The target was an L,D-TPase catalytic domain-containing protein from Pseudomonadota.

Target sequence: MGPPPHLTPPTLDLSRPAERLVIDKSERRLTVFQDADARASFPIALGFTPEGDKQREGDGKTPEGLFHINRRNGASAYHLSLGIDYPQPDDVARARAAGVSPGGDIFIHGQPNSIGARITLAHDWTAGCIAVSNAVIEDLWQIVAIGTPVEIRP

Starting minibinder sequence: DRLKRLVRRAKRLYRLYRRYGDERYLRRVVRIARYIVRRFLGEDVSEADFLENFRSPEDFPAWVEYVLYEYYGDPKYTKYIVVN

Co-folded model of the target and the binder:
Amino acid sequence: MGPPPHLTPPTLDLSRPAERLVIDKSERRLTVFQDADARASFPIALGFTPEGDKQREGDGKTPEGLFHINRRNGASAYHLSLGIDYPQPDDVARARAAGVSPGGDIFIHGQPNSIGARITLAHDWTAGCIAVSNAVIEDLWQIVAIGTPVEIRP
Amino acid sequence: DRLKRLVRRAKRLYRLYRRYGDERYLRRVVRIARYIVRRFLGEDVSEADFLENFRSPEDFPAWVEYVLYEYYGDPKYTKYIVVN
Repeated sequence: MGPPPHLTPPTLDLSRPAERLVIDKSERRLTVFQDADARASFPIALGFTPEGDKQREGDGKTPEGLFHINRRNGASAYHLSLGIDYPQPDDVARARAAGVSPGGDIFIHGQPNSIGARITLAHDWTAGCIAVSNAVIEDLWQIVAIGTPVEIRP
Repeated sequence: DRLKRLVRRAKRLYRLYRRYGDERYLRRVVRIARYIVRRFLGEDVSEADFLENFRSPEDFPAWVEYVLYEYYGDPKYTKYIVVN
């Protein structure tokens, strides 16, 4: 028998930390794992030229690979922001070989403060960050700590 | 109509900001945007938030759609937004 009697109901336990986050770029989903289970999945928006791994500053791509949360910004212009540790050494080396900046400042964040709190932009609109609804980033803010793994898949 | 004229003025100024990189144009766009949301939508958004949001060229067109959708309710303004 696979997982005990119920496959993964889509509910977060806000009293327990997130173990890891998985972003599926092709499906436009962010999945939260708690206690080895996929507990909830949420729609996301990506960079405005989302196909492929980020190669350089300004290319509009969301990076791919394994990252960790390294920053929390509660005064974000995008409601709340959780920063990942892009660029990694390999991203830096690749960009240097190509004579370009790898970029940086990649966050999982909410919606622009300039729009209404209950509005979510439905298209890939970021410069490379991963955008979620304001309700979702509020939940992530509560359970996602510095060091939380974030895997971003194509 | 007054809201649409203000939006057109903001669009012209934003285009100048994008073309010339002169922050004075962006600040004028933000002044108009703050007036629009306060006067037509009853909202207060800080100058700092608008400045940060509007530095991204993708945010400004989405904001214009948001304003027109919120004020007129016309479904043609839902290309970029989902209401939760």

All structures and binding outcomes described here were predicted by computation, not measured.

## Variant 1: E58Y

E58Y, in the binder's fourth helix, gave a better predicted binder than the starting design and was carried forward. Glu58 had rested against the target's Trp125; tyrosine kept that contact and also reached the target's Phe48. A neutral side chain probably suited these aromatic loop residues better than a carboxylate, which is costly to shield from water.

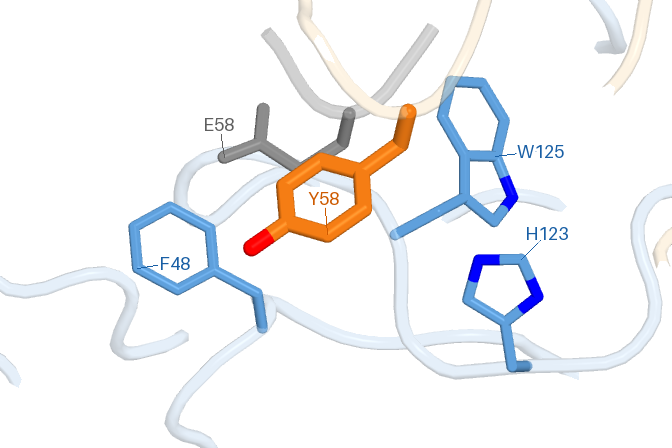
E58Y, with the old side chain in gray, the new one in orange and the target's Phe48, His123 and Trp125 in blue. Dashes in these pictures mark polar contacts in a single prediction; the description keeps to bonds found in a majority of the models.

## Variant 2: N84Y

Predicted affinity fell with N84Y, at the binder's C-terminus, and the edit was set aside. Tyrosine preserved the main-chain pairing with the target's Arg118 but gave up asparagine's hydrogen bonds to the Arg118 backbone and to Thr120, merely leaning on the latter. Either the lost bonds or the bulk of the ring could have been responsible.

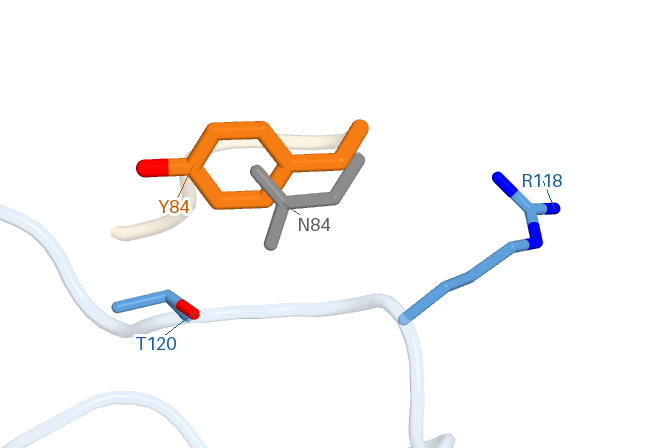
N84Y beside the target's Arg118 and Thr120.

## Variant 3: D59I

D59I, in the fourth helix, was predicted to strengthen binding greatly and joined E58Y in the best design so far. Asp59 had hydrogen-bonded to the target's Tyr78 and touched its Trp125. Isoleucine instead nestled against Tyr78, Pro112 and Trp125. Matching these rings with a hydrocarbon side chain apparently outweighed the loss of both the hydrogen bond and a separate contact between binder Val82 and target Ala122.

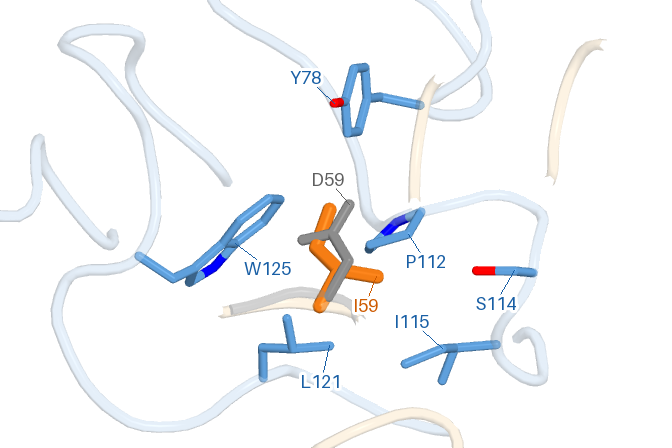
D59I among target residues including Tyr78, Pro112 and Trp125.

## Variant 4: I59Y

With I59Y, the design became a far poorer predicted binder, so isoleucine stayed. Tyrosine still met the target's Pro112 and Trp125, but reached Leu121 in place of Tyr78. Although some contacts formed elsewhere, the binder's Asp49 and Phe50 lost their hold on the target's Asn113 and Ser114. The pattern suggested that the ring was too large to fit without shifting the binder.

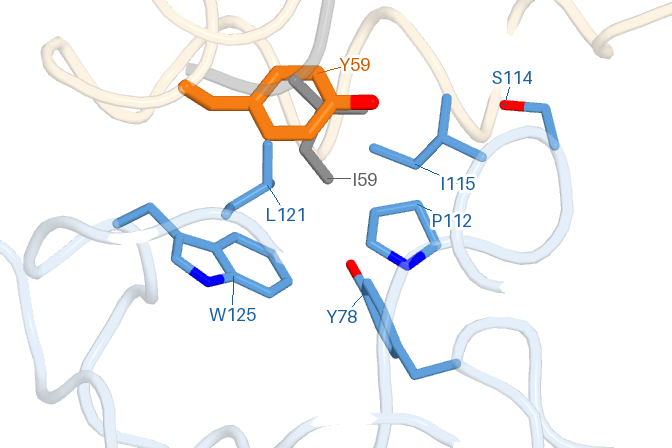
I59Y with the target's Tyr78, Pro112, Leu121 and Trp125.

## Variant 5: A62L

A62L, further along the fourth helix, lowered predicted affinity and was not kept. Alanine and leucine both lay against the target's Leu121, so the longer side chain found no new partner. Space may have been tight there, although the contacts alone did not explain the decline.

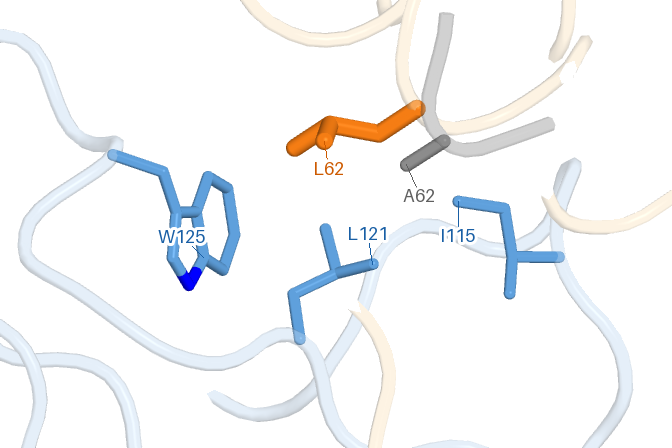
A62L near the target's Ile115, Leu121 and Trp125.

## Variant 6: N84Q

Predicted binding was about the same with N84Q, and the terminal asparagine was retained. Glutamine kept the main-chain pairing and packing with the target's Arg118 but lost the side-chain hydrogen bonds to the Arg118 backbone and Thr120. Binder Val82 also regained contact with target Ala122. Since those bonds seemed dispensable, bulk became the likelier explanation for the N84Y result.

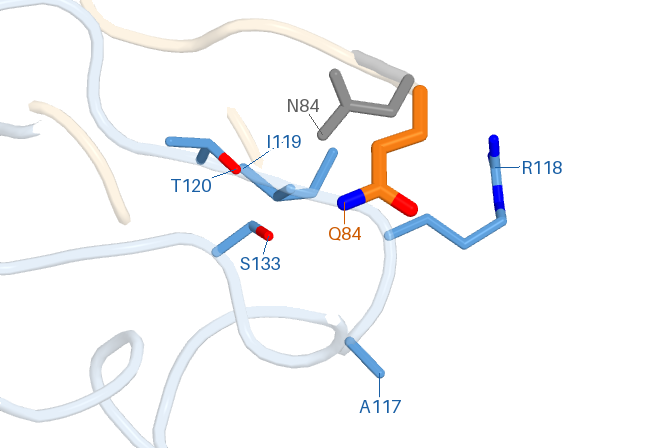
N84Q alongside target residues including Arg118, Ile119 and Thr120.

## Variant 7: S56N

Predicted affinity rose with S56N, in the binder loop leading into the fourth helix, and the best design so far became S56N+E58Y+D59I. Serine had only grazed the target's Trp125, whereas asparagine formed a hydrogen bond to its backbone. The longer amide side chain probably bridged a gap that the short hydroxyl did not reliably span.

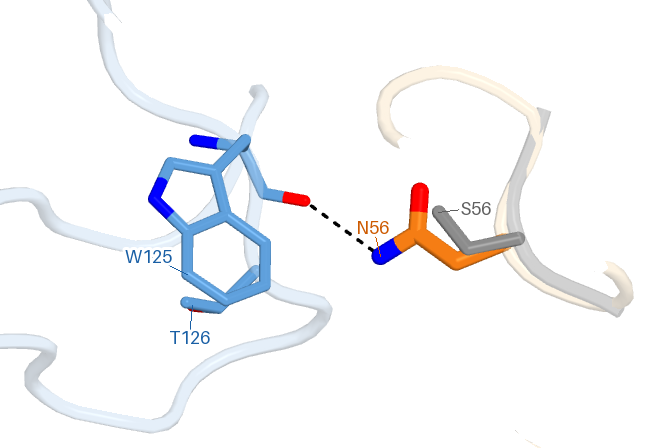
S56N next to the target's Trp125 and Thr126.

## Variant 8: A62L

Tried again with Asn56 in place, A62L was once more predicted to weaken binding, and alanine remained. Leucine still touched only the target's Leu121. Gains elsewhere, including a hydrogen bond from binder Tyr66 to the backbone of target Gly116, did not compensate. The same outcome in both backgrounds supported a preference for a small residue here.

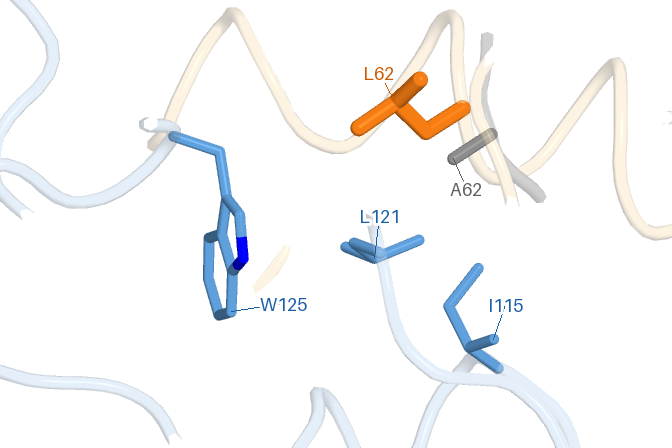
A62L with the target's Ile115, Leu121 and Trp125.

## Variant 9: N53E

N53E, in the binder's third helix, made a poorer predicted binder and was dropped. Asn53 had hydrogen-bonded to the backbones of the target's Ala77, Asn113 and Ser114, and to the Ser114 side chain. Glutamate kept all but the Ala77 bond, while binder Trp63 lost its own bond to the Ser114 backbone. An amide both donates and accepts hydrogen bonds, whereas a carboxylate only accepts, which may explain why glutamate could not link the two target loops in the same way.

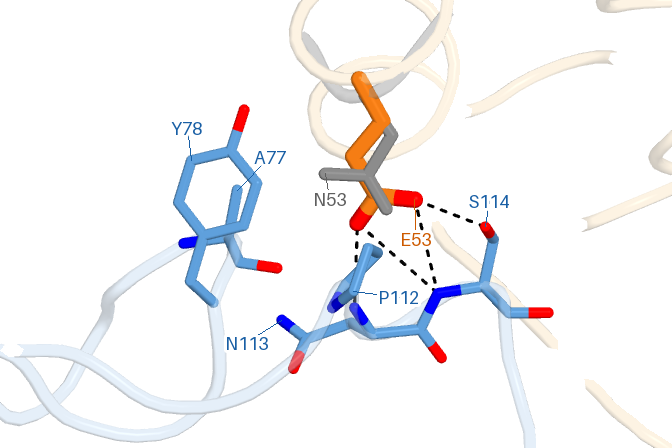
N53E amid the target's Ala77, Tyr78, Pro112, Asn113 and Ser114.

## Variant 10: N53A

Shortening the same side chain with N53A reduced predicted affinity, so Asn53 stayed. Alanine made none of asparagine's hydrogen bonds and scarcely reached the target's Pro112 and Ser114. Binder Glu52 gained a hydrogen bond to target Tyr78, but binder Ile59 lost contact with that ring, and the bond from binder Trp63 disappeared again. Asparagine thus seemed to help seat its neighbors as well as bonding directly.

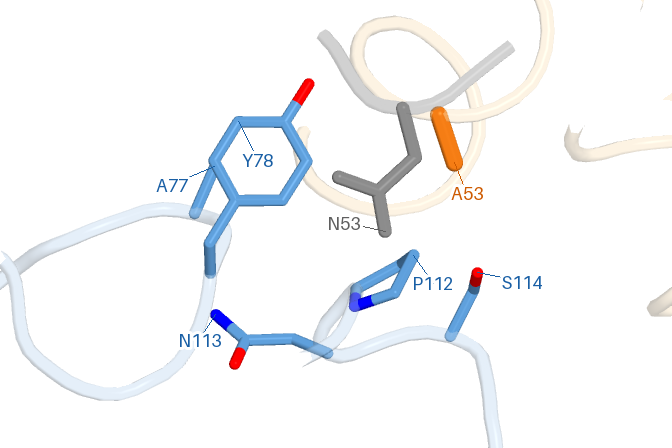
N53A with the target's Ala77, Pro112, Asn113 and Ser114.

## Variant 11: N84S

N84S left predicted affinity essentially unchanged and was not adopted. Serine maintained both the main-chain pairing and the additional hydrogen bond to the backbone of the target's Arg118, but made no bond to its Thr120. Together with glutamine, it suggested that the terminus tolerated modest polar side chains without needing the Thr120 bond.

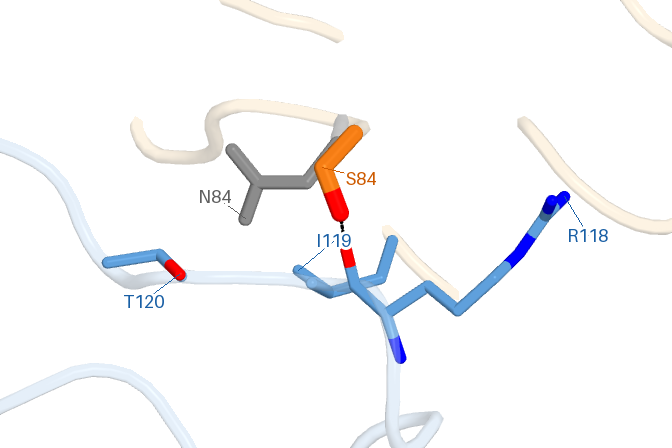
N84S beside the target's Arg118, Ile119 and Thr120.

## Variant 12: R8E

The charge reversal R8E, in the binder's first helix, had no appreciable effect on predicted binding, and arginine was kept. Neither side chain made a lasting contact with the target. The position presumably lay too far from the interface for its charge to matter.

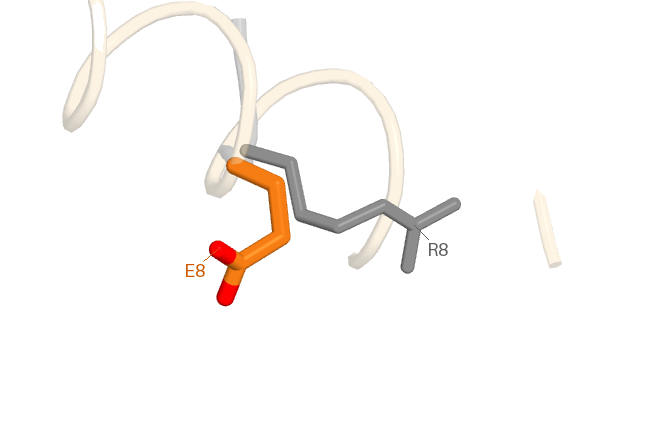
R8E on the binder, with no target residue near enough to be drawn.

## Variant 13: E52D

E52D, in the third helix, yielded a comparable predicted binder and was not carried forward. Aspartate lay against the target's Ala77, as glutamate had, and added a hydrogen bond to its Tyr78. Such a bond replaces others that both partners could make with water, which may be why it brought no clear benefit.

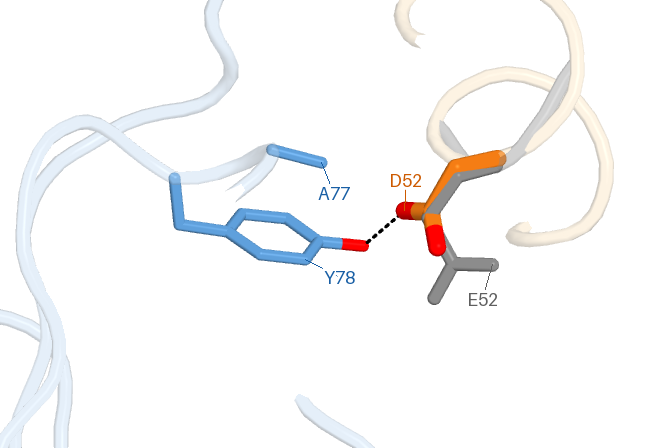
E52D near the target's Ala77 and Tyr78.

## Variant 14: Y80W

Predicted affinity held steady with Y80W, in the loop just before the binder's strand, and tyrosine remained. The main-chain hydrogen bond to the target's Ala122 persisted, and the indole added contact with its His123. The position probably contributed mainly through its backbone, which either aromatic residue could supply.

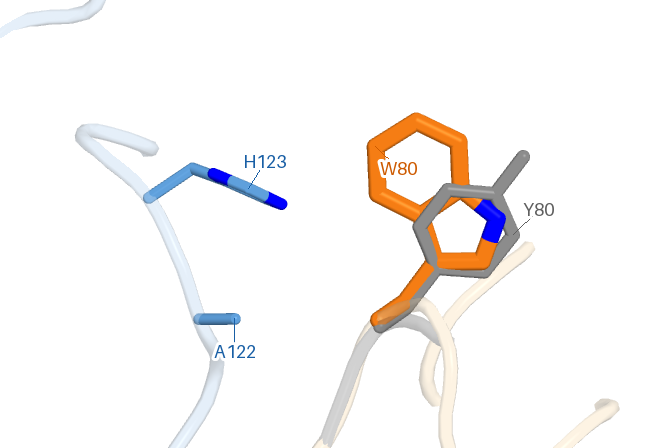
Y80W alongside the target's Ala122 and His123.

## Variant 15: N56D

N56D was predicted to weaken binding relative to the best design so far and was discarded. The binder loop lost its hydrogen bond to the backbone of the target's Trp125, leaving aspartate only brushing Tyr78, Trp125 and Thr126. Because the two side chains are nearly the same size, the likely cause was the missing amide donor, the added charge, or both.

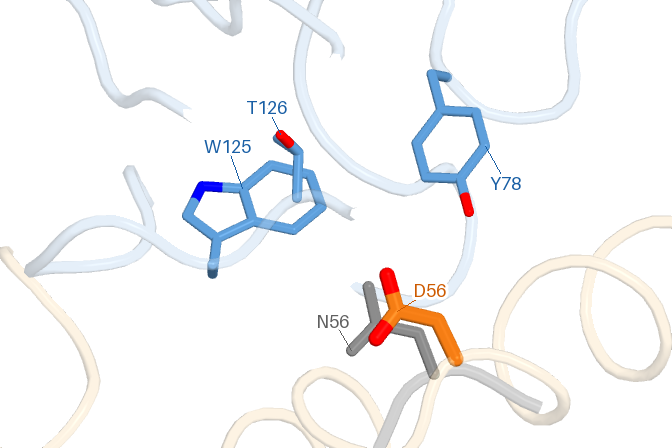
N56D with the target's Tyr78, Trp125 and Thr126.

## Variant 16: N53W

Predicted affinity fell sharply with N53W, which was not retained. Tryptophan kept a hydrogen bond to the backbone of the target's Ala77 and pressed against Tyr78, Pro112 and Asn113, but the bonds to Asn113 and Ser114 were gone. The binder's Asp49 and Phe50 also parted from those residues, although its Asn84 gained contacts elsewhere. The bulky indole probably wedged the third helix away from this target loop.

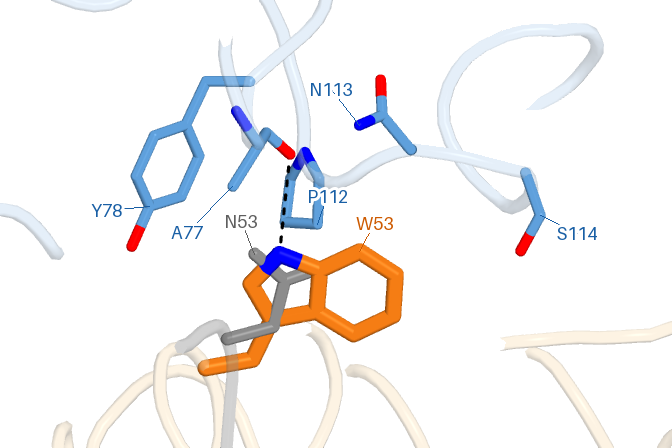
N53W among the target's Ala77, Tyr78, Pro112, Asn113 and Ser114.

## Variant 17: Y58N

The Y58N variant was about as good a predicted binder as the best design so far, which kept its tyrosine. Asparagine lost contact with the target's Phe48 but stayed against Trp125 and hydrogen-bonded to its backbone. An aromatic ring therefore appeared unnecessary. The earlier gain from E58Y may have come from removing the charge, or from an extra contact that each neutral residue supplied in its own way.

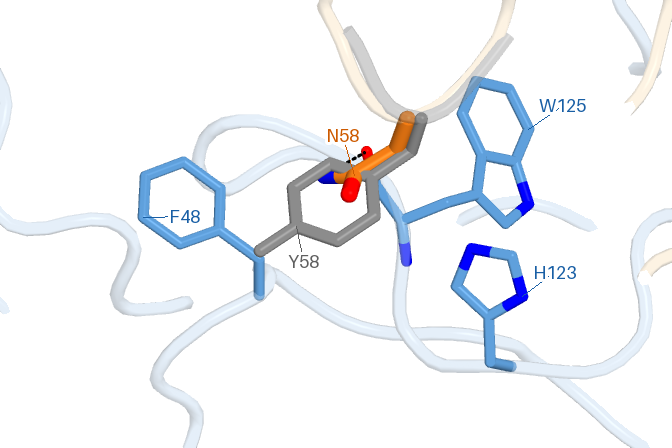
Y58N near the target's Phe48, His123 and Trp125.

## Variant 18: I59K

I59K produced a far poorer predicted binder, and Ile59 was retained. The complex could not be modelled with confidence, so no contacts could be assigned to lysine. Isoleucine had fitted against the target's Tyr78, Pro112 and Trp125. Since aspartate had also fared much worse there, this largely nonpolar patch seemed to disfavor charge of either sign.

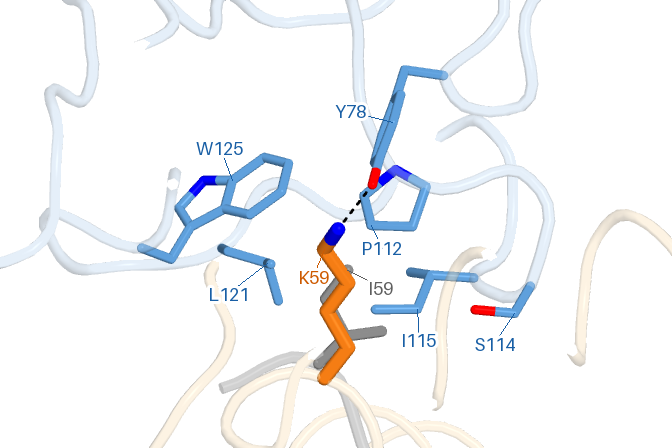
I59K with target residues including Tyr78, Pro112 and Trp125.

## Variant 19: F50Y

Adding a hydroxyl with F50Y, in the third helix, made little difference to predicted binding, and phenylalanine stayed. Either ring rested on the target's Ser114. The binder's Val45 and Asp49 picked up contacts with the target's Asn113 and Ala77, respectively, while binder Trp63 lost its hydrogen bond to the Ser114 backbone. These changes may have been minor or may have offset one another.

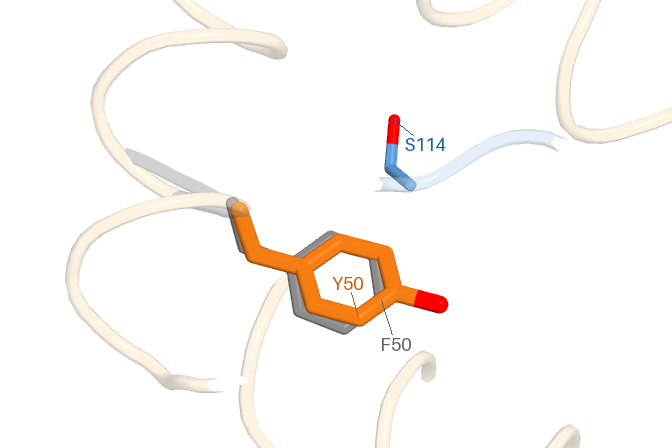
F50Y beside the target's Ser114.

## The final design and what the predictions favored

The best design overall was S56N+E58Y+D59I, a far better predicted binder than the starting design, with a confidently modelled interface.

Final sequence: DRLKRLVRRAKRLYRLYRRYGDERYLRRVVRIARYIVRRFLGEDVSEADFLENFRNPYIFPAWVEYVLYEYYGDPKYTKYIVVN

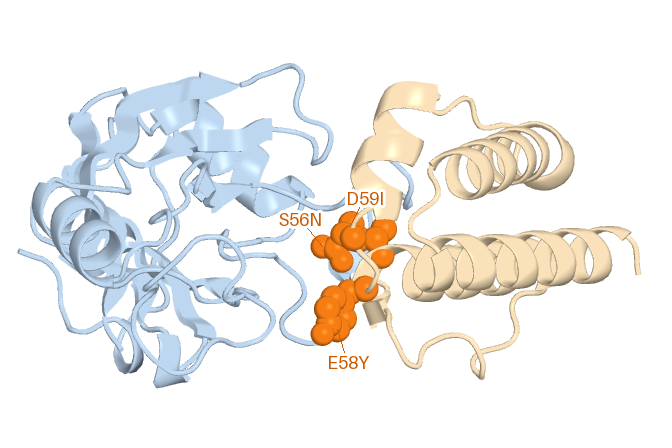
The whole final complex, with the target in pale blue, the binder in pale orange and the side chains of S56N+E58Y+D59I as orange spheres.

The predictions most strongly favored a medium-sized aliphatic side chain at binder position 59, where isoleucine met the target's Tyr78, Pro112 and Trp125. Where the target's loops offered backbone groups, they favored asparagine: at binder position 53 for Ala77, Asn113 and Ser114, and at position 56 for Trp125. Position 58 did well with a neutral residue, either tyrosine or asparagine, and position 62 with a small alanine against the target's Leu121.

The rest of the modelled interface included the binder's Trp63 and Tyr66 around the target's Ile115, and main-chain pairing of binder residues 80, 82 and 84 with the target's Ala122, Thr120 and Arg118. Between those bonds, the binder's Ile81 and Val83 covered the target's Ile119. Of these binder positions only 80 and 84 were varied, the former accepting either aromatic residue tried and the latter modest polar ones. Conservative edits at 50 and 52 were also tolerated.

The predictions argued against charge or a large ring at binder position 59, acidic residues at 53, 56 and 58, truncation at 53, and bulky replacements at 53, 62 and 84. An added contact did not by itself raise predicted affinity; the favored side chains appeared to match their part of the target in both size and polarity.